# Designing a minibinder against an archaeal CopG domain protein

This site on an archaeal ribbon-helix-helix CopG domain-containing protein poses a mixed chemical problem. Its helices and loops present hydrophobic side chains beside lysines, an arginine and exposed backbone, so a binder has to cover a greasy surface without stranding the polar groups around it.

Target sequence: MYVHYMYKMEDRTTIQISEKLRRELRVLASKRDCSYQQLIEEMVSVFKELEPGRSIVTIPKRLADKLRVMLKDTEFQSISEWLTFVVRLLLYEEFSGDIKTKDLKRVKQKLMALGYLK

Starting binder, 78 residues: GDDEDKEELAEELEELLEELVQTADDLEDAVDRFLELRDDPDADEEEKKDAFVQVYLLAAQYLIVYAQIDNVIAELAQ

Predicted starting complex, target first:
């Protein structure tokens, strides 16, 4: 017990990183107006939520906010869930990355058949 | 050679990043258009459906460009 209380101080250590990486971390911390400790905690928190076989996709915040408004009246619980469905839809349609008139019709019919469009 | 391949990948990356920004802007506009039609009691129902579908298509395009960027970054790291 005595040793536990004496060493219950903040558990901190040092790590050695390249000067290039240190400069990059400094820039990031400055942009977010946070400490290195806070930045690293946020980064670790994000990676703790990643399951094996998942990846990160980023979208602009203003777009994300508008997507949430759109999805509020749907059965999708999050943007992540919705984008996962979009990926599955894309795989079934062999989408080429360019939007064409035929793609609009096919996707419309698929969404109607699946009940996502009334 | 190898230096030329890396330079070509870097150029492709720049083009894809520009495309990603453009697709994000187009997707934002498509969401705005859909929300406008949703809130308009006089809007044509087929137009609403087409706007909704357009959001899905642009989201798919965004994800494709995003995956292409990931692939180019992975190749550059080799």
């Amino acid at each position: 017990m005595y040793v536990h209380y004496m060493y219950k101080m903040e558990d901190r250590t040092t790590i050695q990183i390249s000067e290039k990486l240190r400069r990059e971390l400094r820039v990031l911390a400055s942009k977010r107006d946070c400490s290195y400790q806070q930045l690293i905690e946020e980064m670790v928190s994000v990676f703790k939520e990643l399951e094996p076989g998942r990846s990160i996709v980023t979208i602009p915040k203003r777009l994300a906010d508008k997507l949430r408004v759109m999805l509020k009246d749907t059965e999708f619980q999050s943007i992540s869930e919705w984008l996962t469905f979009v990926v599955r839809l894309l795989l079934y349609e062999e989408f080429s990355g360019d939007i064409k008139t035929k793609d609009l019709k096919r996707v419309k019919q698929k969404l109607m058949a699946l009940g996502y469009l009334k | 050679g190898d230096d030329e391949d890396k330079e070509e990948l870097a150029e492709e990356l720049e083009e894809l990043l520009e495309e990603l920004v453009q697709t994000a802007d187009d997707l934002e506009d498509a969401v705005d258009r859909f929300l406008e039609l949703r809130d308009d009691p006089d809007a044509d129902e087929e137009e609403k459906k087409d706007a909704f579908v357009q959001v899905y298509l642009l989201a798919a395009q965004y994800l494709i460009v995003y995956a292409q960027i990931d692939n180019v970054i992975a190749e550059l790291a080799q």

All structures and binding effects described here are computed, and none is measured. Each step applies a set of swaps to the baseline, the best binder so far, and they carry forward only where a new baseline is declared.

## The two binder helices

Step 1, Asp32→Trp + Phe52→Trp, is predicted to weaken binding. Binder Trp52 adds target Leu111 to its contact with Leu117, but binder Tyr56 loses target Trp82. Target Lys66 also loses its salt bridges to binder Asp32 and Glu28, and these losses probably outweigh the extra packing.

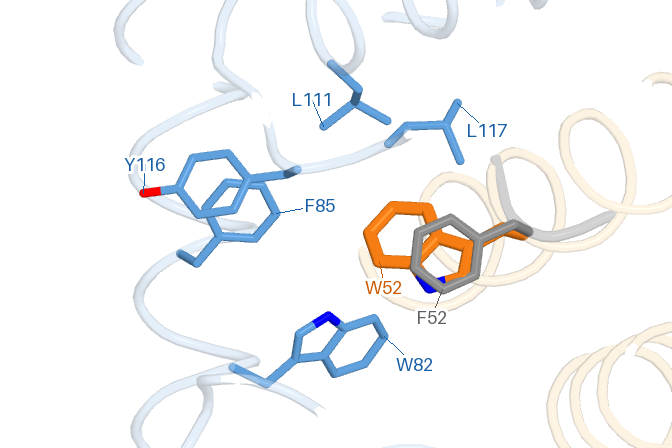
Phe52→Trp, with the old side chain gray, the new one orange, and target residues including Trp82, Leu111 and Leu117 blue. Here and below, any dashes link polar atoms that lie close in one sampled model; the discussion ignores those that don't recur across predictions.

In step 2, Leu27→Lys + Ala59→Asn + Ala60→Pro is predicted to be severely damaging. The original residues rest against target Leu63, Trp82, Val86, Leu90 and Phe95, whereas the variant cannot be placed reliably. Polar groups on this hydrophobic surface and a proline within a helix are both plausible causes.

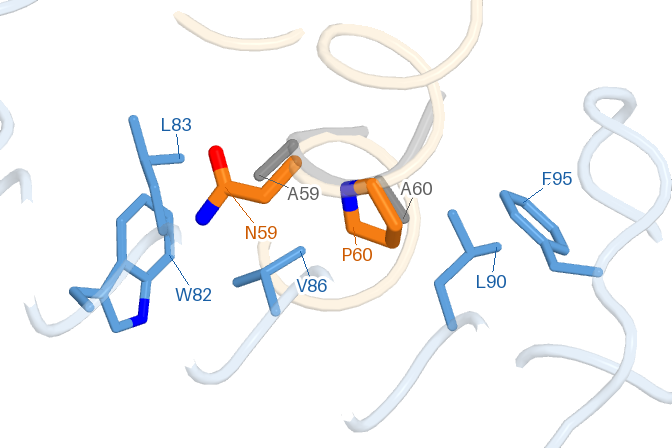
Ala59→Asn + Ala60→Pro, overlaid on the baseline pose near target Trp82, Val86 and Phe95.

Step 3, Leu27→Trp + Lys49→Gln + Phe52→Tyr, is predicted to strengthen binding and becomes the baseline. Where binder Leu27 meets only target Leu63, the broad indole also reaches Ile59, Leu67, Trp82 and Leu83. Binder Gln49 and Tyr52 keep their predecessors' contacts, so the tryptophan is the likeliest contributor, although it is not tested alone.

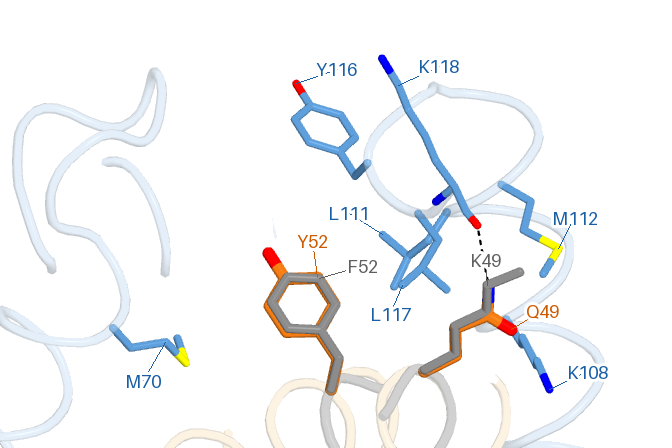
Lys49→Gln + Phe52→Tyr beside target Lys108, Leu117 and Lys118.

## The middle of helix 2

Glu45→Lys + Tyr56→Val, step 4, is predicted to be advantageous and gives a new baseline. Binder Lys45 gains a hydrogen bond to the backbone of target Lys118. Val56 keeps only target Val86 from the tyrosine's wide footprint, but binder Tyr52 takes over the hydrogen bond to target Trp82 and meets Met70. The smaller residue may let its neighbour settle in.

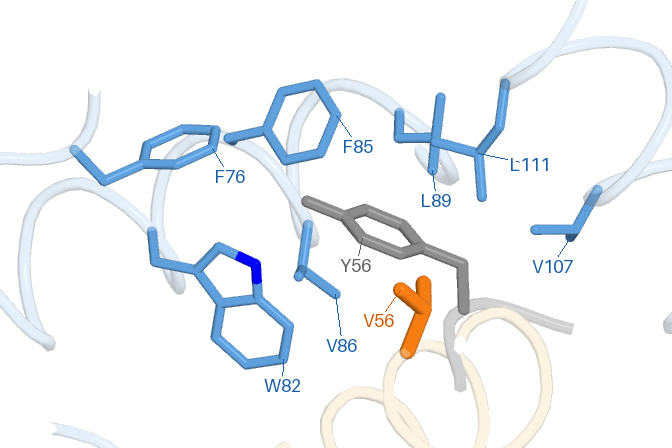
Tyr56→Val among target Trp82, Phe85, Val86 and Leu111.

Step 5, Lys48→Arg + Ala60→Gly, is predicted to strengthen binding, and both swaps enter the baseline. Neither residue at binder position 48 holds a lasting target contact. Gly60 trades alanine's packing against target Phe95 for glancing contact with Val86, Leu90 and Phe95. The contacts do not explain the gain.

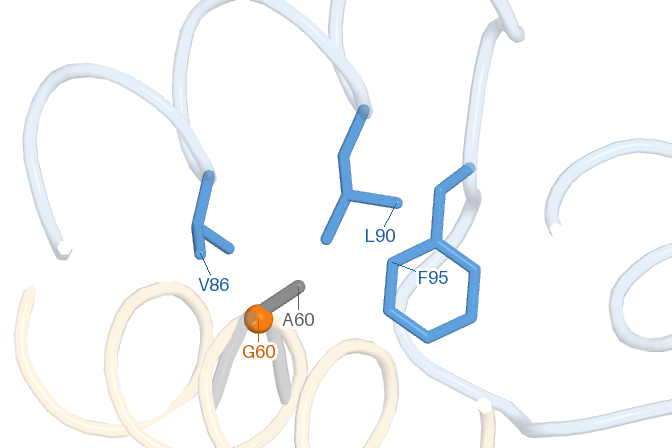
Ala60→Gly facing target Val86, Leu90 and Phe95.

For step 6, Gln61→Asn + Tyr62→Ile is predicted to weaken binding sharply. Binder Asn61 shifts a backbone hydrogen bond from target Gly97 to Ile99, while Ile62, lacking a hydroxyl, loses the bond to the backbone of target Thr58. Binder Leu57 and Leu58 also shed packing, suggesting a poorer fit against the target's loops.

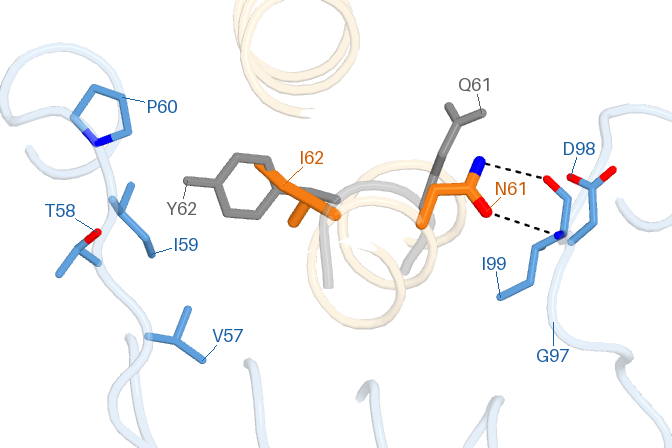
Gln61→Asn + Tyr62→Ile with target Thr58, Gly97 and Ile99.

Step 7, Phe34→Pro + Gly60→Ser, is predicted to be highly damaging. Binder Pro34 still touches target Met70 and Ser60 settles against target Leu90, but binder Val56 loses target Val86. Proline probably distorts helix 1, so serine's own effect is unclear.

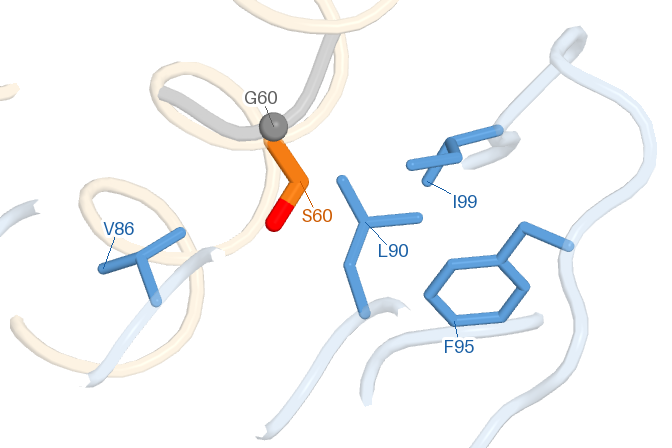
Gly60→Ser near target Val86, Leu90 and Phe95.

In step 8, Lys45→Pro + Gln54→Lys is predicted to be tolerated, without gain. In this baseline, binder Lys45 only grazes target Lys118, as Gln54 does target Ile99 and Leu104. Neither replacement keeps a steady contact, and there seems little to lose.

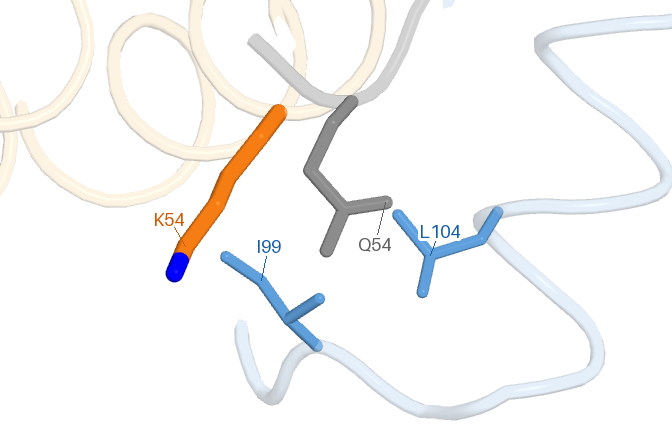
Gln54→Lys with target Ile99 and Leu104.

Step 9, Glu46→Asp + Val56→Ile, leaves predicted binding about the same. Binder Asp46 forms a salt bridge with target Lys108, and Ile56 reaches beyond target Val86 to Leu89, Leu90 and Leu111. Either branched side chain appears to fit at position 56, and added contacts need not improve a design.

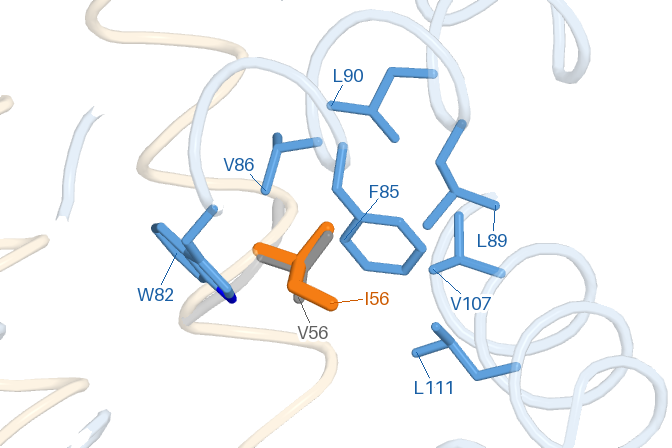
Val56→Ile among target Val86, Leu89, Leu90 and Leu111.

## The basic patch facing helix 1

Glu28→Lys + Asp32→Asn, step 10, is predicted to weaken binding greatly. In the baseline, binder Glu28 pairs with target Arg62 and Lys66, and binder Asp32 with that same lysine. The variant has no dependable placement, plausibly because reversing one charge and removing the other turns attraction into repulsion.

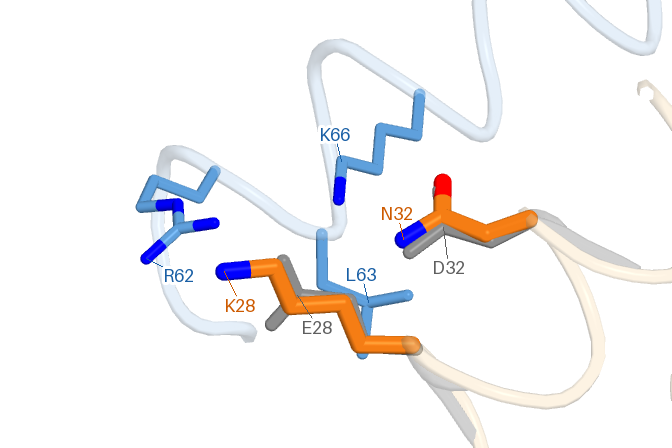
Glu28→Lys + Asp32→Asn, overlaid on the baseline pose beside target Arg62 and Lys66.

Step 11, Glu28→Asp + Ile64→Thr, is predicted to be neutral. The shorter acid loses target Arg62 but keeps its salt bridge to Lys66, while binder Thr64 touches target Gly97 instead of Phe95. Negative charge at position 28 may matter more than reach.

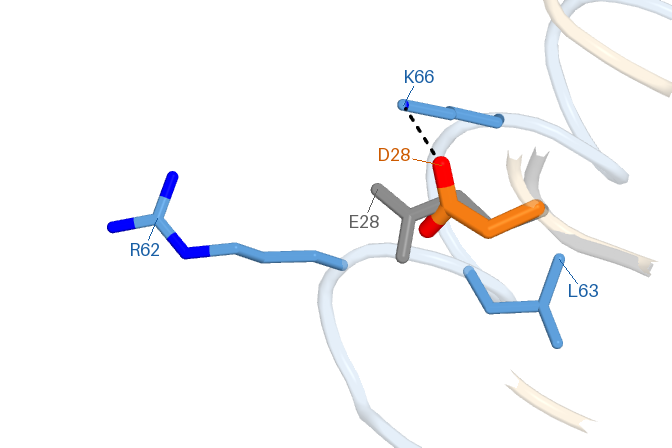
Glu28→Asp beside target Arg62 and Lys66.

## The target's Phe95 loop and the ends of binder helix 2

In step 12, Leu35→Arg + Leu57→Ala + Gln61→His is predicted to be very damaging. Binder Leu57 lies against target Phe95, Ile99, Asp103 and Leu104, whereas alanine merely brushes Leu104 and probably leaves a gap. Binder Arg35 also loses target Met70, while His61 preserves the bond to the backbone of target Gly97.

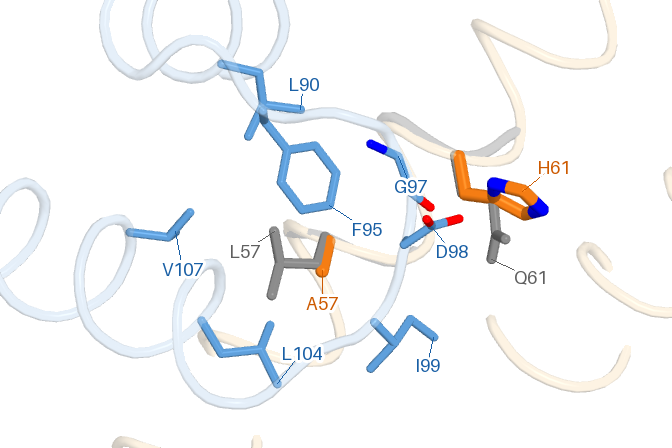
Leu57→Ala + Gln61→His with target Phe95, Gly97, Ile99 and Leu104.

Step 13, Glu46→Gly + Gln49→Arg + Gln54→Ile, has little predicted effect. Binder Arg49 keeps target Leu117, adds Met112 and bonds to the Lys118 backbone, with no net benefit. Binder positions 46 and 54 hardly engage the target before or after.

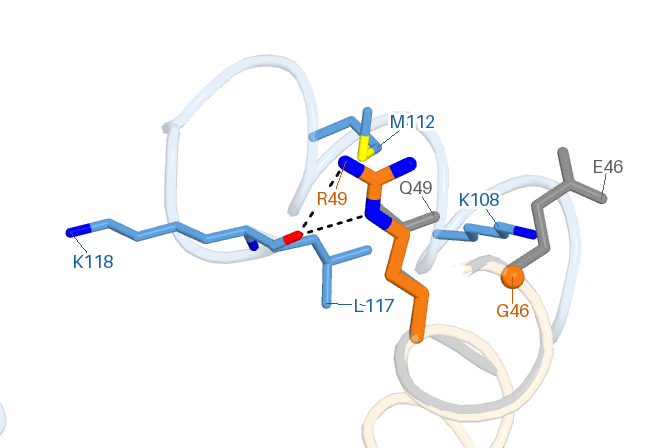
Gln49→Arg + Glu46→Gly near target Lys108, Met112, Leu117 and Lys118.

Glu11→Ala + Leu58→Tyr + Tyr66→Asp, step 14, is predicted to be tolerated, with binding essentially unchanged. Binder position 11 stays off the interface, and Tyr58 retains target Ile99. Binder Asp66 gives up the tyrosine's packing on target Val57 and Thr58 and its hydrogen bonds to Thr58, so these may be dispensable.

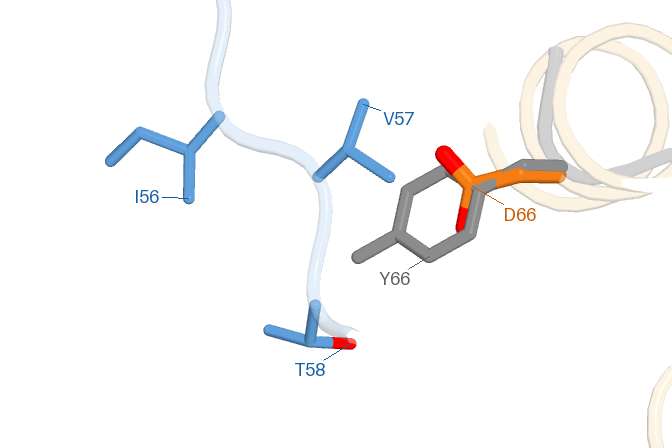
Tyr66→Asp alongside target Ile56, Val57 and Thr58.

Step 15, Lys45→His + Leu57→Lys, is predicted to weaken binding severely. Binder position 45 remains marginal. Lys57 keeps target Ile99 and Leu104 but loses Phe95 and Asp103, and binder Leu58 and Ile64 lose their loop contacts. A charge probably suits this largely hydrophobic spot poorly.

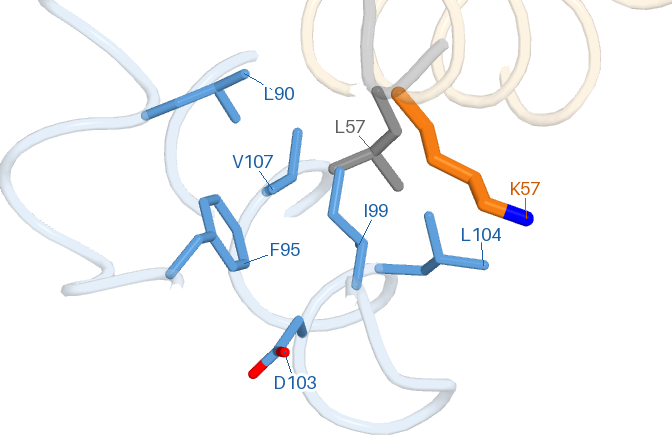
Leu57→Lys among target Phe95, Ile99, Asp103 and Leu104.

With Leu57→Ile + Ala59→Met, step 16 is predicted to be strongly damaging. Binder Ile57 gains target Val107 but loses Phe95 and Asp103, while binder Met59 extends from target Trp82 to Leu83 and Val86. Both swaps stay hydrophobic, which points to shape: isoleucine's branching, methionine's bulk or both.

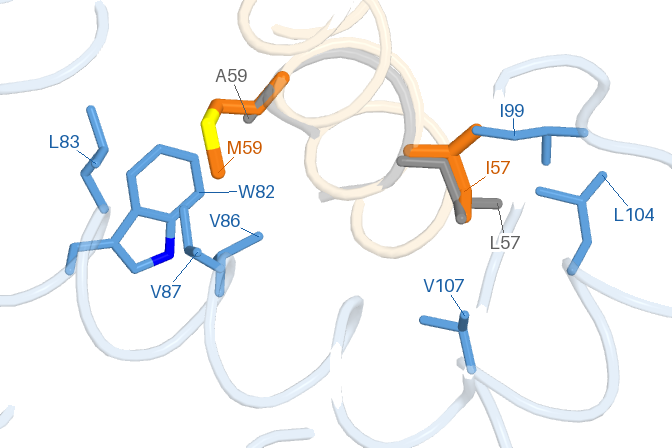
Leu57→Ile + Ala59→Met with target Trp82, Val86, Ile99 and Val107.

Step 17, Val55→Leu + Gln61→Lys, is predicted to leave binding much as it is. Binder Leu55 covers target Met70 and Trp82 just as valine does. Lys61 exchanges the bond to target Gly97 for packing against Phe95, suggesting that this bond is replaceable.

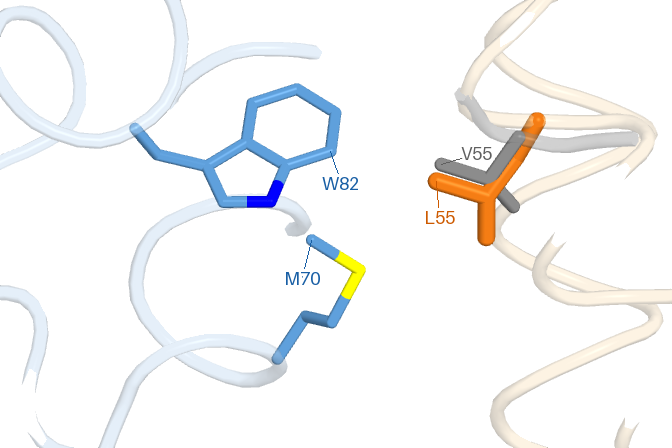
Val55→Leu beside target Met70 and Trp82.

In step 18, Glu46→Arg + Leu57→Tyr + Leu58→His is predicted to weaken binding. Binder position 46 still only skims target Lys108. Tyr57 loses target Phe95 and Asp103, and His58 lets go of target Ile99, so these rings seem to fit the loop less well than the leucines.

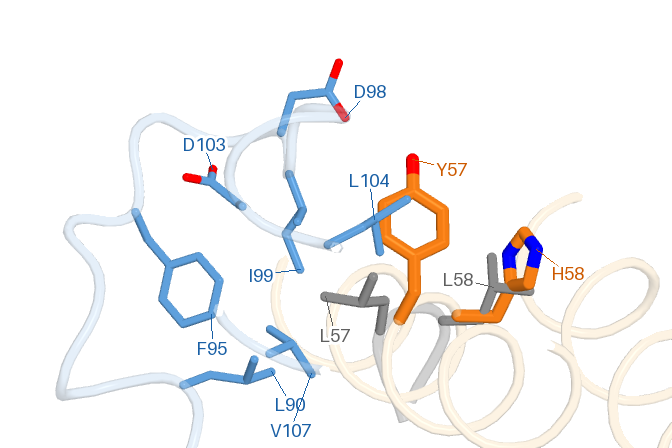
Leu57→Tyr + Leu58→His near target Phe95, Ile99 and Leu104.

Step 19, Val53→Ser + Leu63→Tyr, is predicted to be damaging. The small, polar Ser53 keeps target Leu104 and Lys108 but loses Val107. Binder Tyr63 adds target Val87 to Val57, yet binder Trp27, Leu57 and Leu58 each lose some packing. Thinner hydrophobic coverage is a likely cause, though either swap could be responsible.

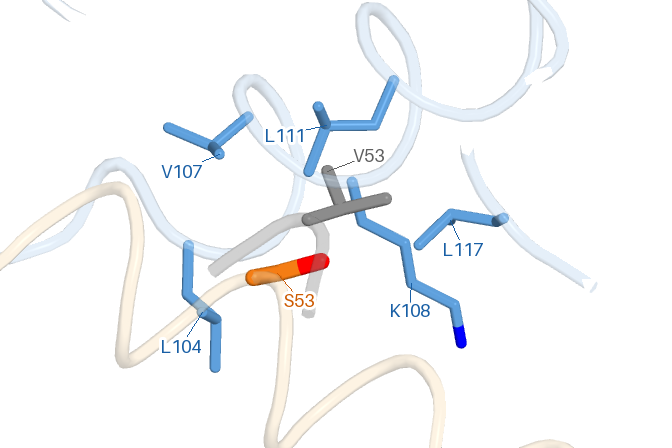
Val53→Ser facing target Leu104, Val107 and Lys108.

## The whole interface

The best design is the baseline from step 5, which is predicted to bind far better than the starting binder. It carries Leu27→Trp + Glu45→Lys + Lys48→Arg + Lys49→Gln + Phe52→Tyr + Tyr56→Val + Ala60→Gly.

Final sequence: GDDEDKEELAEELEELLEELVQTADDWEDAVDRFLELRDDPDADKEERQDAYVQVVLLAGQYLIVYAQIDNVIAELAQ

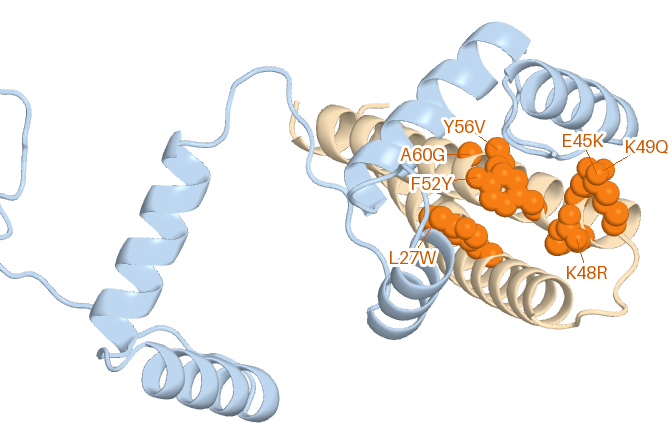
The final complex, with the target pale blue, the binder pale orange and the side chains that differ from the start as orange spheres.

Because the swaps come in groups, preferences at single positions are inferences. On binder helix 1, the predictions favor tryptophan at 27 against the hydrophobic patch around target Leu63, and acids at 28 and 32 facing target Arg62 and Lys66. On helix 2, they favor tyrosine at 52, compact hydrophobic residues at 53, 55 and 56, very small residues at 59 and 60, and tyrosine at 62 to bond with the target backbone. Leucine is preferred at 57, where every replacement tried loses target Phe95 and belongs to a variant with weaker predicted binding.

Binder positions 45, 46, 49, 54 and 66 appear more permissive. The predictions argue against removing the acids at 28 and 32, putting proline in the helices at 34 or 60, and placing polar side chains at the hydrophobic contacts made by 27, 53 and 57.